Side-chain changes in a minibinder against peptide deformylase

The target is peptide deformylase: MMIRPIVKYPDPVLQQPAEPVTEFNEELRALVDDMFESMYEAKGIGLAAPQIGISKRLTVIDLSFKENPDEKIVLINPEIIHREGRQYEEEGCLSLPDIREKVVRAEKVTVRAQNLDGEWFEMDGEELLSRAFQHEIDHLDGVLFIFRISALKRDLVLRRIRKMQRAGEW

The starting binder is: MNPFDHLSNRQKEELADEALAIYRALQALYERYREIMGGGRDPRIDEFFKEQIKFYRDLYLTISPRS

Here is the predicted structure of the unmutated complex.
Amino acid sequence: MMIRPIVKYPDPVLQQPAEPVTEFNEELRALVDDMFESMYEAKGIGLAAPQIGISKRLTVIDLSFKENPDEKIVLINPEIIHREGRQYEEEGCLSLPDIREKVVRAEKVTVRAQNLDGEWFEMDGEELLSRAFQHEIDHLDGVLFIFRISALKRDLVLRRIRKMQRAGEW
Amino acid sequence: MNPFDHLSNRQKEELADEALAIYRALQALYERYREIMGGGRDPRIDEFFKEQIKFYRDLYLTISPRS
């Protein structure tokens, strides 16, 4: 088990579509374990493999933060197959420290994905879980949440990030 | 409406970090309590632990969790 460093914007891996997972083996299971532990160490509720520099369509989510093993979610090669409704709430991202913006997402989604055995399943999410699903799947498509806010707000965020980078605070 | 919307991002991070720390401490205490007490536990104390753990998880999630 290993804690993996979180990569930060503008690392190119965060803005590229990730590669499908085709091998469901012990290495994949070890990577998933590392991703959960890395997510917990960073105090997050979700983590996508590109956020640790790995270009794979793989993400993990745990809204219980270790409390309930049954709430740990592994999504491999996920896609959203149904969207319903709308919500407008803040998002933060481990790869964009200190950045929070409200983002429009579907209130409810259905995700189709593979488990660690390569078996396809479907899962519904609503409210925060729906937001987490959409956020993490965007990472796998190379889309950061700041590209889902207005162009004006995004420009302000990007200027703030550049200022922090120049100051050595990013 | 989120009651924390007026806070700066840093204030949200600080408050969320503290809420998460309490949540994790309660999880650890409850785990240790269960190990020591075993089957002789009072269900009212179990329920109290579960309520506190849920409260601080919900608090952390309300402040603005990260992915």

All structures and outcomes here come from computational prediction and assessment of the interface, rather than from measurement.

The first candidate changes Leu61 to Val in the binder's second helix. Its predicted affinity is lower than that of the starting design, which remains the current lead. Leu61 rests against the target's Leu128, and the shorter valine may not reach that far. The variant cannot be placed reliably on the target, so this remains an inference.

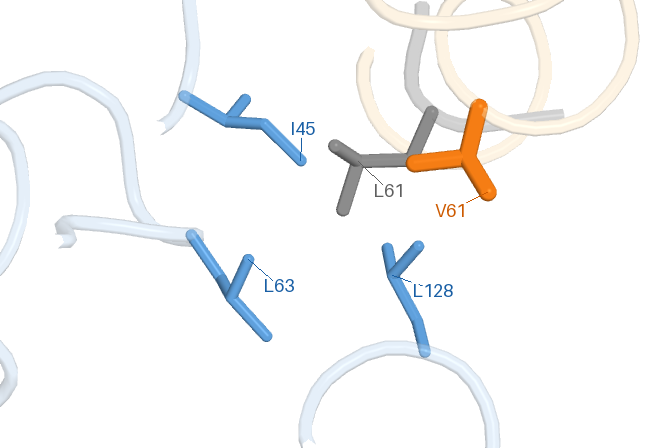
Leu61 to Val, with the old side chain in gray, the new one in orange, and target Ile45, Leu63 and Leu128 in blue. Throughout, dashed lines are the polar contacts of just the one model drawn; the text counts only contacts that most of the models share.

Relative to the current lead, Tyr60 to Phe in the second helix is predicted to bind better, and it is carried forward. Tyrosine hydrogen-bonds to the backbone of target Lys43 and touches Ile45. Without its hydroxyl, the ring lies against target Phe65 instead. Binder Asp17 gains a salt bridge to target Lys43, and binder Tyr23 gains hydrogen bonds to the target backbone, though binder Arg57 loses its bridge to target Glu71. Giving up a hydrogen bond may pay when the neighbors then fit better.

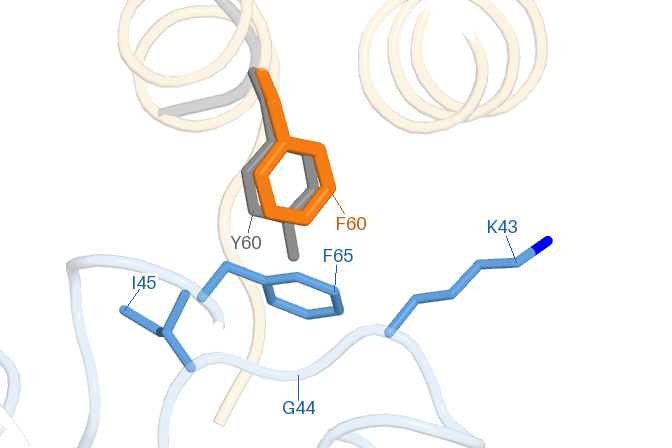
Tyr60 to Phe, with target Lys43, Gly44, Ile45 and Phe65.

The computed effect of Arg57 to Phe, on the same helix, is a large reduction in binding. Arginine lies against target Ser64 and forms a salt bridge with target Glu67, while the variant has no dependable placement. A neutral ring cannot pair with a carboxylate, which plausibly explains the loss.

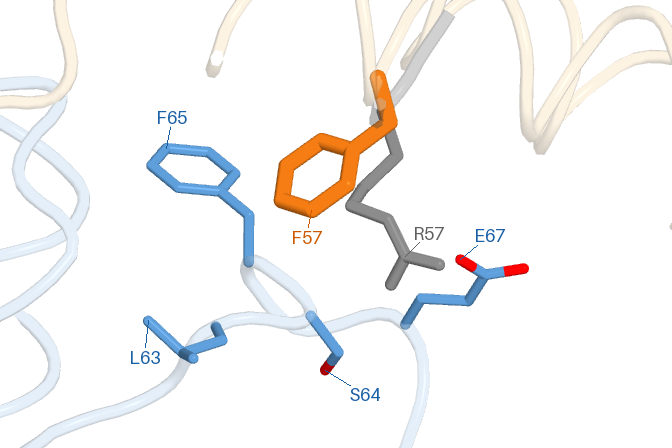
Arg57 to Phe, with target Leu63, Ser64, Phe65 and Glu67.

The candidate with Ala28 to Ser, in the first helix, shows essentially no change in predicted affinity. Neither side chain keeps contact with the target, so the added hydroxyl apparently has nothing to offer the interface. The current lead keeps alanine.

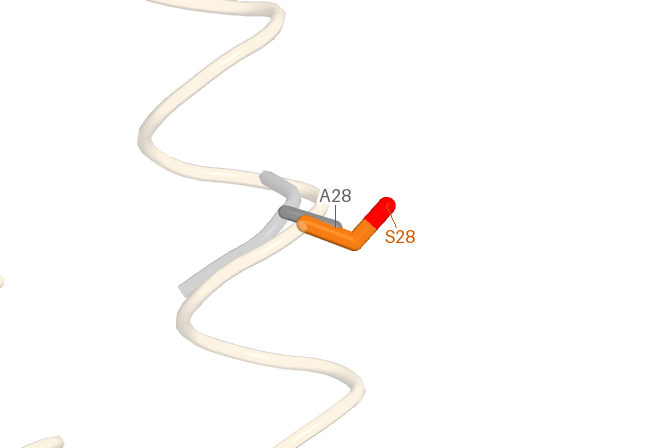
Ala28 to Ser, with no target residue near enough to draw.

With Arg66 to Gln, in the binder's C-terminal tail, predicted affinity is retained and the current lead stays unchanged. Glutamine keeps the main-chain hydrogen bond with target Ile45 and the packing against Leu94. It gives up contacts with target Ala42, Gly92 and Arg100, but also removes a positive charge from beside that arginine. Lost contacts and relieved repulsion may roughly cancel.

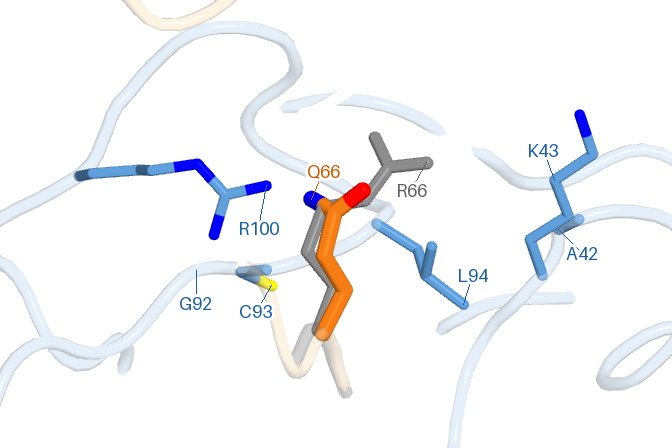
Arg66 to Gln, with target Ala42, Gly92, Leu94 and Arg100.

Compared with the current lead, Asp5 to Pro in the N-terminal loop is expected to bind worse. Aspartate forms a salt bridge with target Lys102, despite lying near the like charge of Glu90. Proline makes no lasting contact, and the bridge from binder Asp17 to target Lys43 also disappears. The lost charge pairs probably outweigh any relief from repulsion.

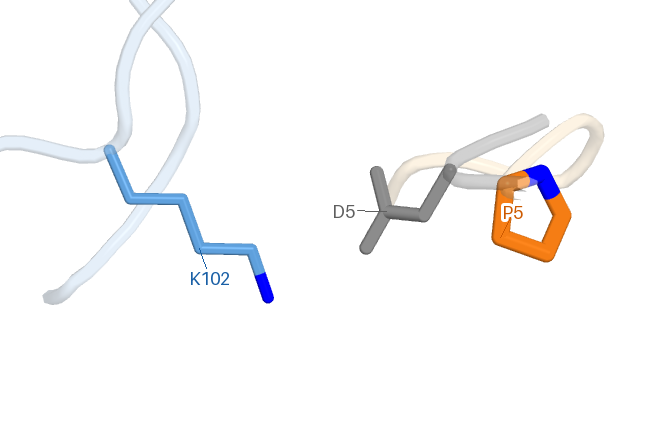
Asp5 to Pro, with target Lys102.

The modelled effect of Phe60 to Glu, in the second helix, is weaker binding. The ring's contact with target Phe65 goes, and glutamate finds no steady partner. Binder Tyr23 also loses its hold on that phenylalanine. A carboxylate, which is costly to remove from water, seems a poor match for this aromatic patch.

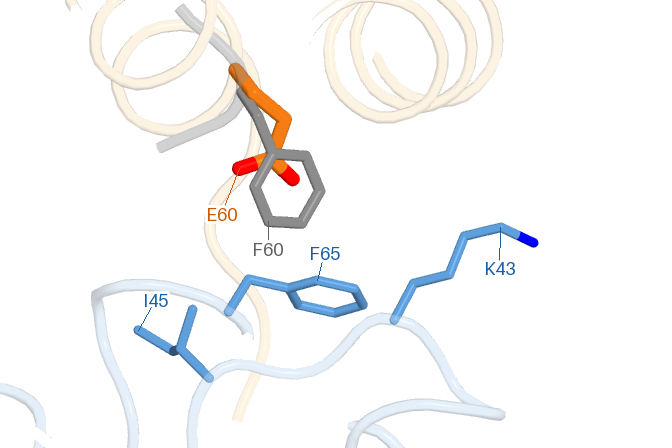
Phe60 to Glu, with target Lys43, Ile45 and Phe65.

Ser67 to Phe, at the tip of the tail, gives a gain in predicted affinity and joins the current lead. Serine's hydrogen bond to target Glu136 is lost, but the main chain still bonds to target Gln51, Gly92 and Leu94. The ring keeps contact with target His135 and adds Ile45, Arg131 and Ala132, suggesting that it fills available space without dislodging the backbone.

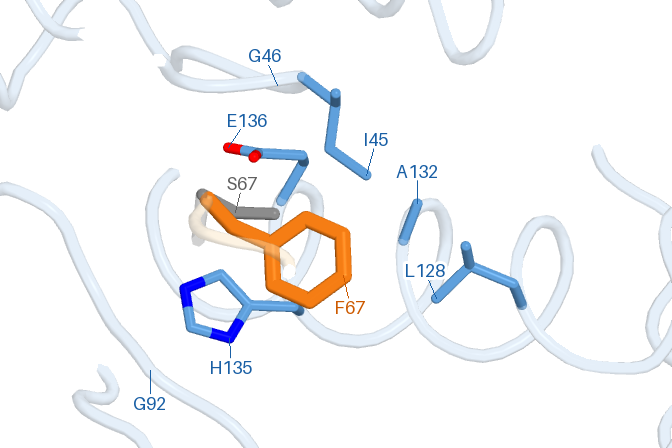
Ser67 to Phe, with target Ile45, Gly92, Ala132, His135 and Glu136.

The next candidate combines Glu13 to Arg and Arg24 to Leu in the first helix with Phe67 to Ser in the tail. Predicted affinity improves, and all three mutations pass into the current lead. At position 13, a like-charge encounter with target Asp98 becomes a salt bridge. Leu24 keeps the contact with target Phe65 while removing a positive charge near Lys66. Ser67 trades the ring's broader packing for a hydrogen bond to target Glu136. Better charge matching is a reasonable explanation, but no single mutation can take the credit.

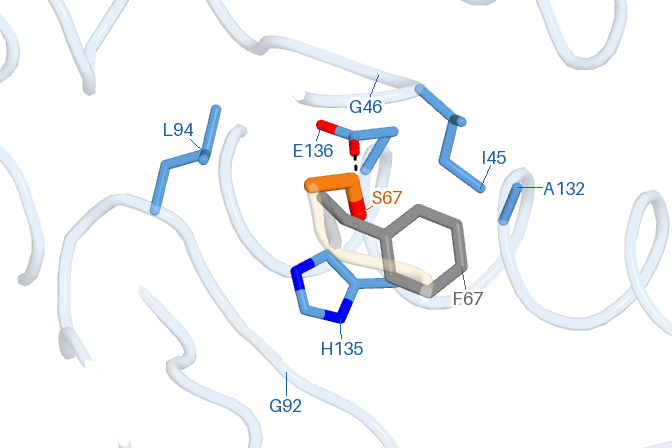
Phe67 to Ser, with target Ile45, Gly46, Gly92, Leu94, His135 and Glu136.

Relative to the current lead, Ser64 to Asp in the binder's tail is predicted to bind far worse. Serine hydrogen-bonds to target Arg100, so aspartate might look like a natural salt-bridge partner. Yet the variant yields no trustworthy bound arrangement, and the contacts do not explain why. A nearby opposite charge does not guarantee a gain.

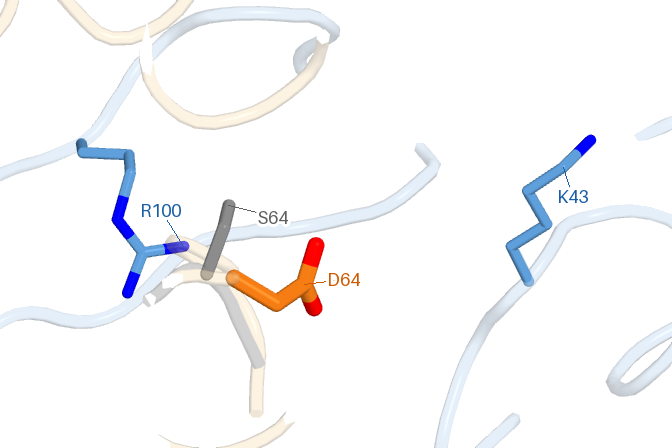
Binder Ser64 to Asp, laid onto the earlier design's pose, with target Lys43 and Arg100.

The effect of Arg66 to Trp, also in the tail, is a large reduction in computed binding. The main-chain bond with target Ile45 and the contact with Gly92 survive, but packing against Leu94 does not. Farther away, binder Tyr23 loses hydrogen bonds and binder Arg57 loses its bridge to target Glu67. The bulky, rigid indole may shift how the whole binder sits.

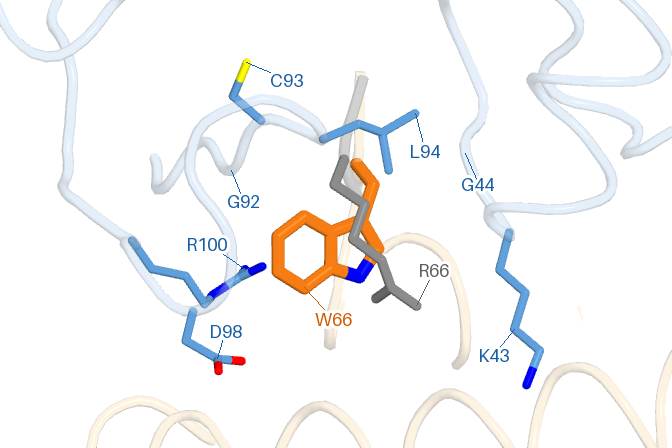
Arg66 to Trp, with target Gly92, Cys93, Leu94 and Arg100.

A candidate carrying His6 to Pro in the N-terminal loop, Tyr23 to Ser in the first helix and Ser64 to Asp in the tail shows a large loss in predicted affinity. Its position on the target is uncertain. His6 has no stable contact to lose, whereas Tyr23 touches target Phe65 and hydrogen-bonds to the target backbone at Ser64, Phe65 and Glu67, a reach that serine probably lacks. However, the mutation at binder position 64 is very damaging alone, so the cost of the other two is unknown.

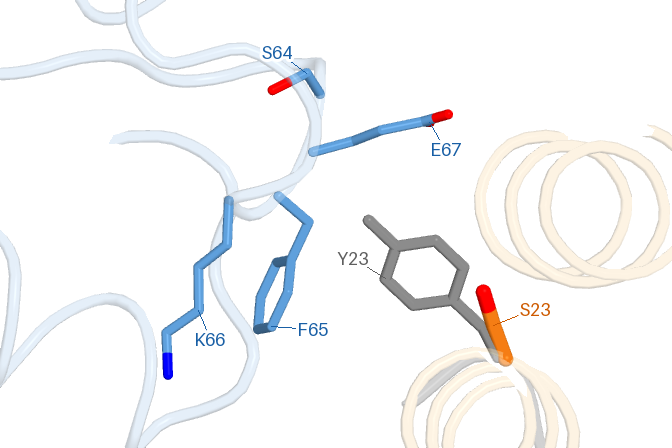
Tyr23 to Ser, laid onto the earlier design's pose, with target Ser64, Phe65, Lys66 and Glu67.

With Gln27 to Tyr, in the first helix, modelled affinity stays about level. Glutamine only grazes target Glu67, while tyrosine settles against it. Extra contact with a charged loop residue apparently adds little, and the current lead keeps glutamine.

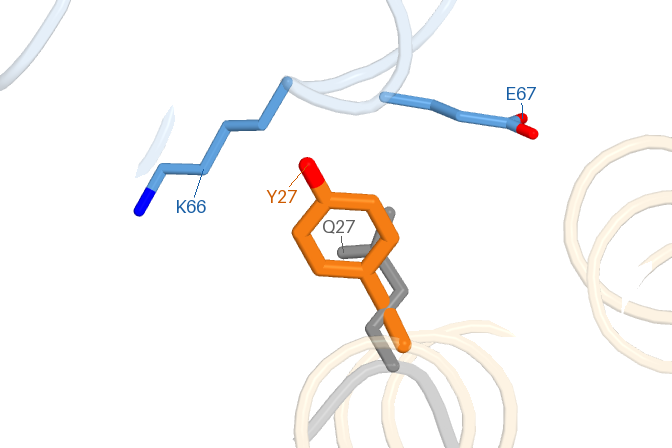
Gln27 to Tyr, with target Lys66 and Glu67.

Against the current lead, the combination of Ile53 to Asp in the second helix with Arg66 to Met and Ser67 to Asn in the tail is expected to bind far worse. Position 53 loses its faint contact with target Glu67. Met66 takes over the main-chain bond to target Gly92 and lies near Leu128 and His135, while Asn67 bonds to the backbone of target Lys43. The tail thus loses its hydrogen bonds to target Ile45, Leu94, His135 and Glu136. This slip in register may explain the result, though the mutations cannot be judged separately.

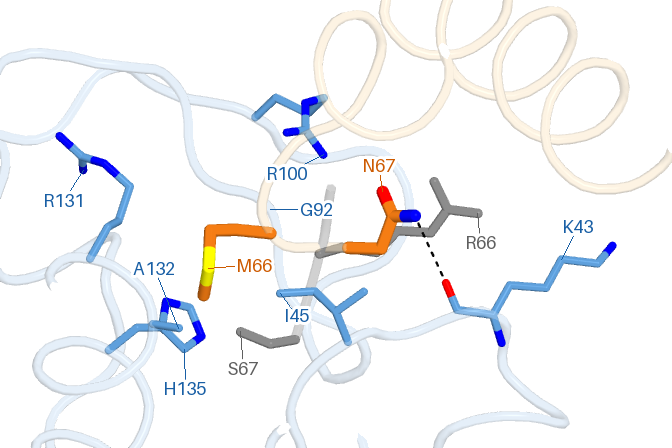
Arg66 to Met and Ser67 to Asn, with target Lys43, Ile45, Gly92 and His135.

The predicted effect of Leu20 to Gly, in the first helix, is reduced binding. Leucine fits against target Lys43 and Phe65, which glycine hardly reaches. Binder Leu24 picks up contacts with target Lys43 and Lys66, apparently without making up the difference. Glycine may also make the helix less stable.

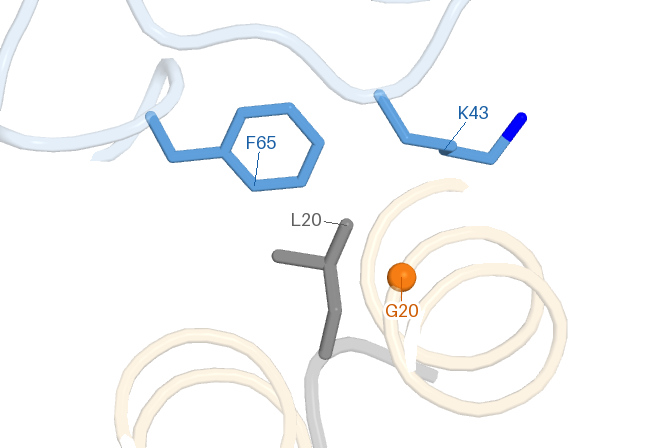
Leu20 to Gly, with target Lys43 and Phe65.

Pro65 to Glu, in the tail, brings a large loss in computed affinity. Both residues touch target Leu128, but the main-chain hydrogen bond moves from target Arg100 to Gly92, and binder Tyr23 lets go of target Phe65. Proline restricts backbone rotation, so it probably holds the tail in a shape compatible with the helix contacts.

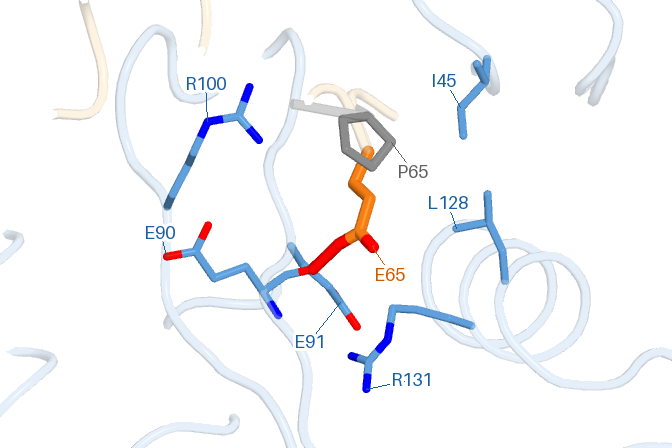
Pro65 to Glu, with target Ile45, Glu90, Glu91, Arg100 and Leu128.

With Arg13 to Lys in the first helix, Glu51 to Arg in the second and Ser67 to Phe in the tail, predicted affinity is about the same, and the current lead stands. Lys13 only brushes target Asp98, losing arginine's salt bridge, and position 51 has no steady partner in either form. Phe67 gives up the bond to target Glu136 and adds packing against Glu91, Arg131 and Ala132. A gain in the tail may offset a loss at position 13, but neither is isolated here.

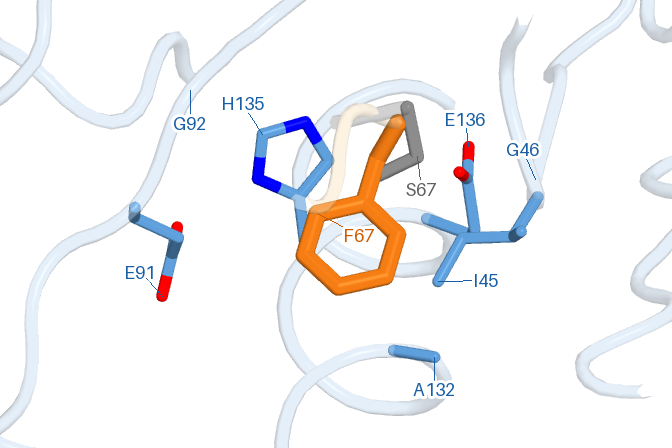
Ser67 to Phe, with target Ile45, Glu91, Ala132, His135 and Glu136.

The best design overall differs from the start by Glu13 to Arg, Arg24 to Leu and Tyr60 to Phe. It is predicted to bind far better than the start, and its interface is modelled with confidence.

Its sequence is: MNPFDHLSNRQKRELADEALAIYLALQALYERYREIMGGGRDPRIDEFFKEQIKFYRDLFLTISPRS

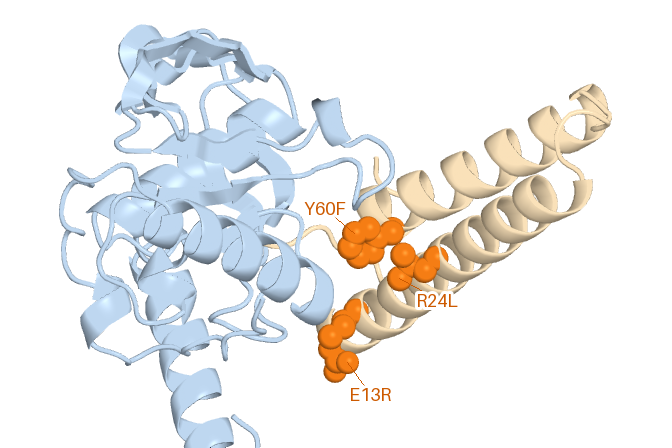
The whole final complex, with the target in pale blue, the binder in pale orange and the side chains that differ from the start as orange spheres.

For this target, the predictions favor a binder tail whose main chain hydrogen-bonds to target Ile45, Gly92 and Leu94. They prefer a small, neutral serine at binder position 64 and a rigid proline at 65, with an acidic replacement very costly at either. Position 66 accepts flexible, polar arginine or glutamine but fares badly with tryptophan. Position 67 can use serine for hydrogen bonding or phenylalanine for packing, and phenylalanine does better in the only direct comparison.

Along the helices, the predictions favor nonpolar and aromatic side chains around target Phe65, supplied by binder Leu20, Tyr23 and Leu24. Binder position 60 does better as phenylalanine than as tyrosine or glutamate, although it has no steady contact in the best design. Positive side chains meet the target's acids: binder Lys12, Arg13 and Arg57 pair with target Glu90, Asp98 and Glu67, respectively. The changes to avoid are those that strip the side chain from binder position 20, swap binder Arg57 for a neutral ring, put proline at binder position 5, or push the tail out of register.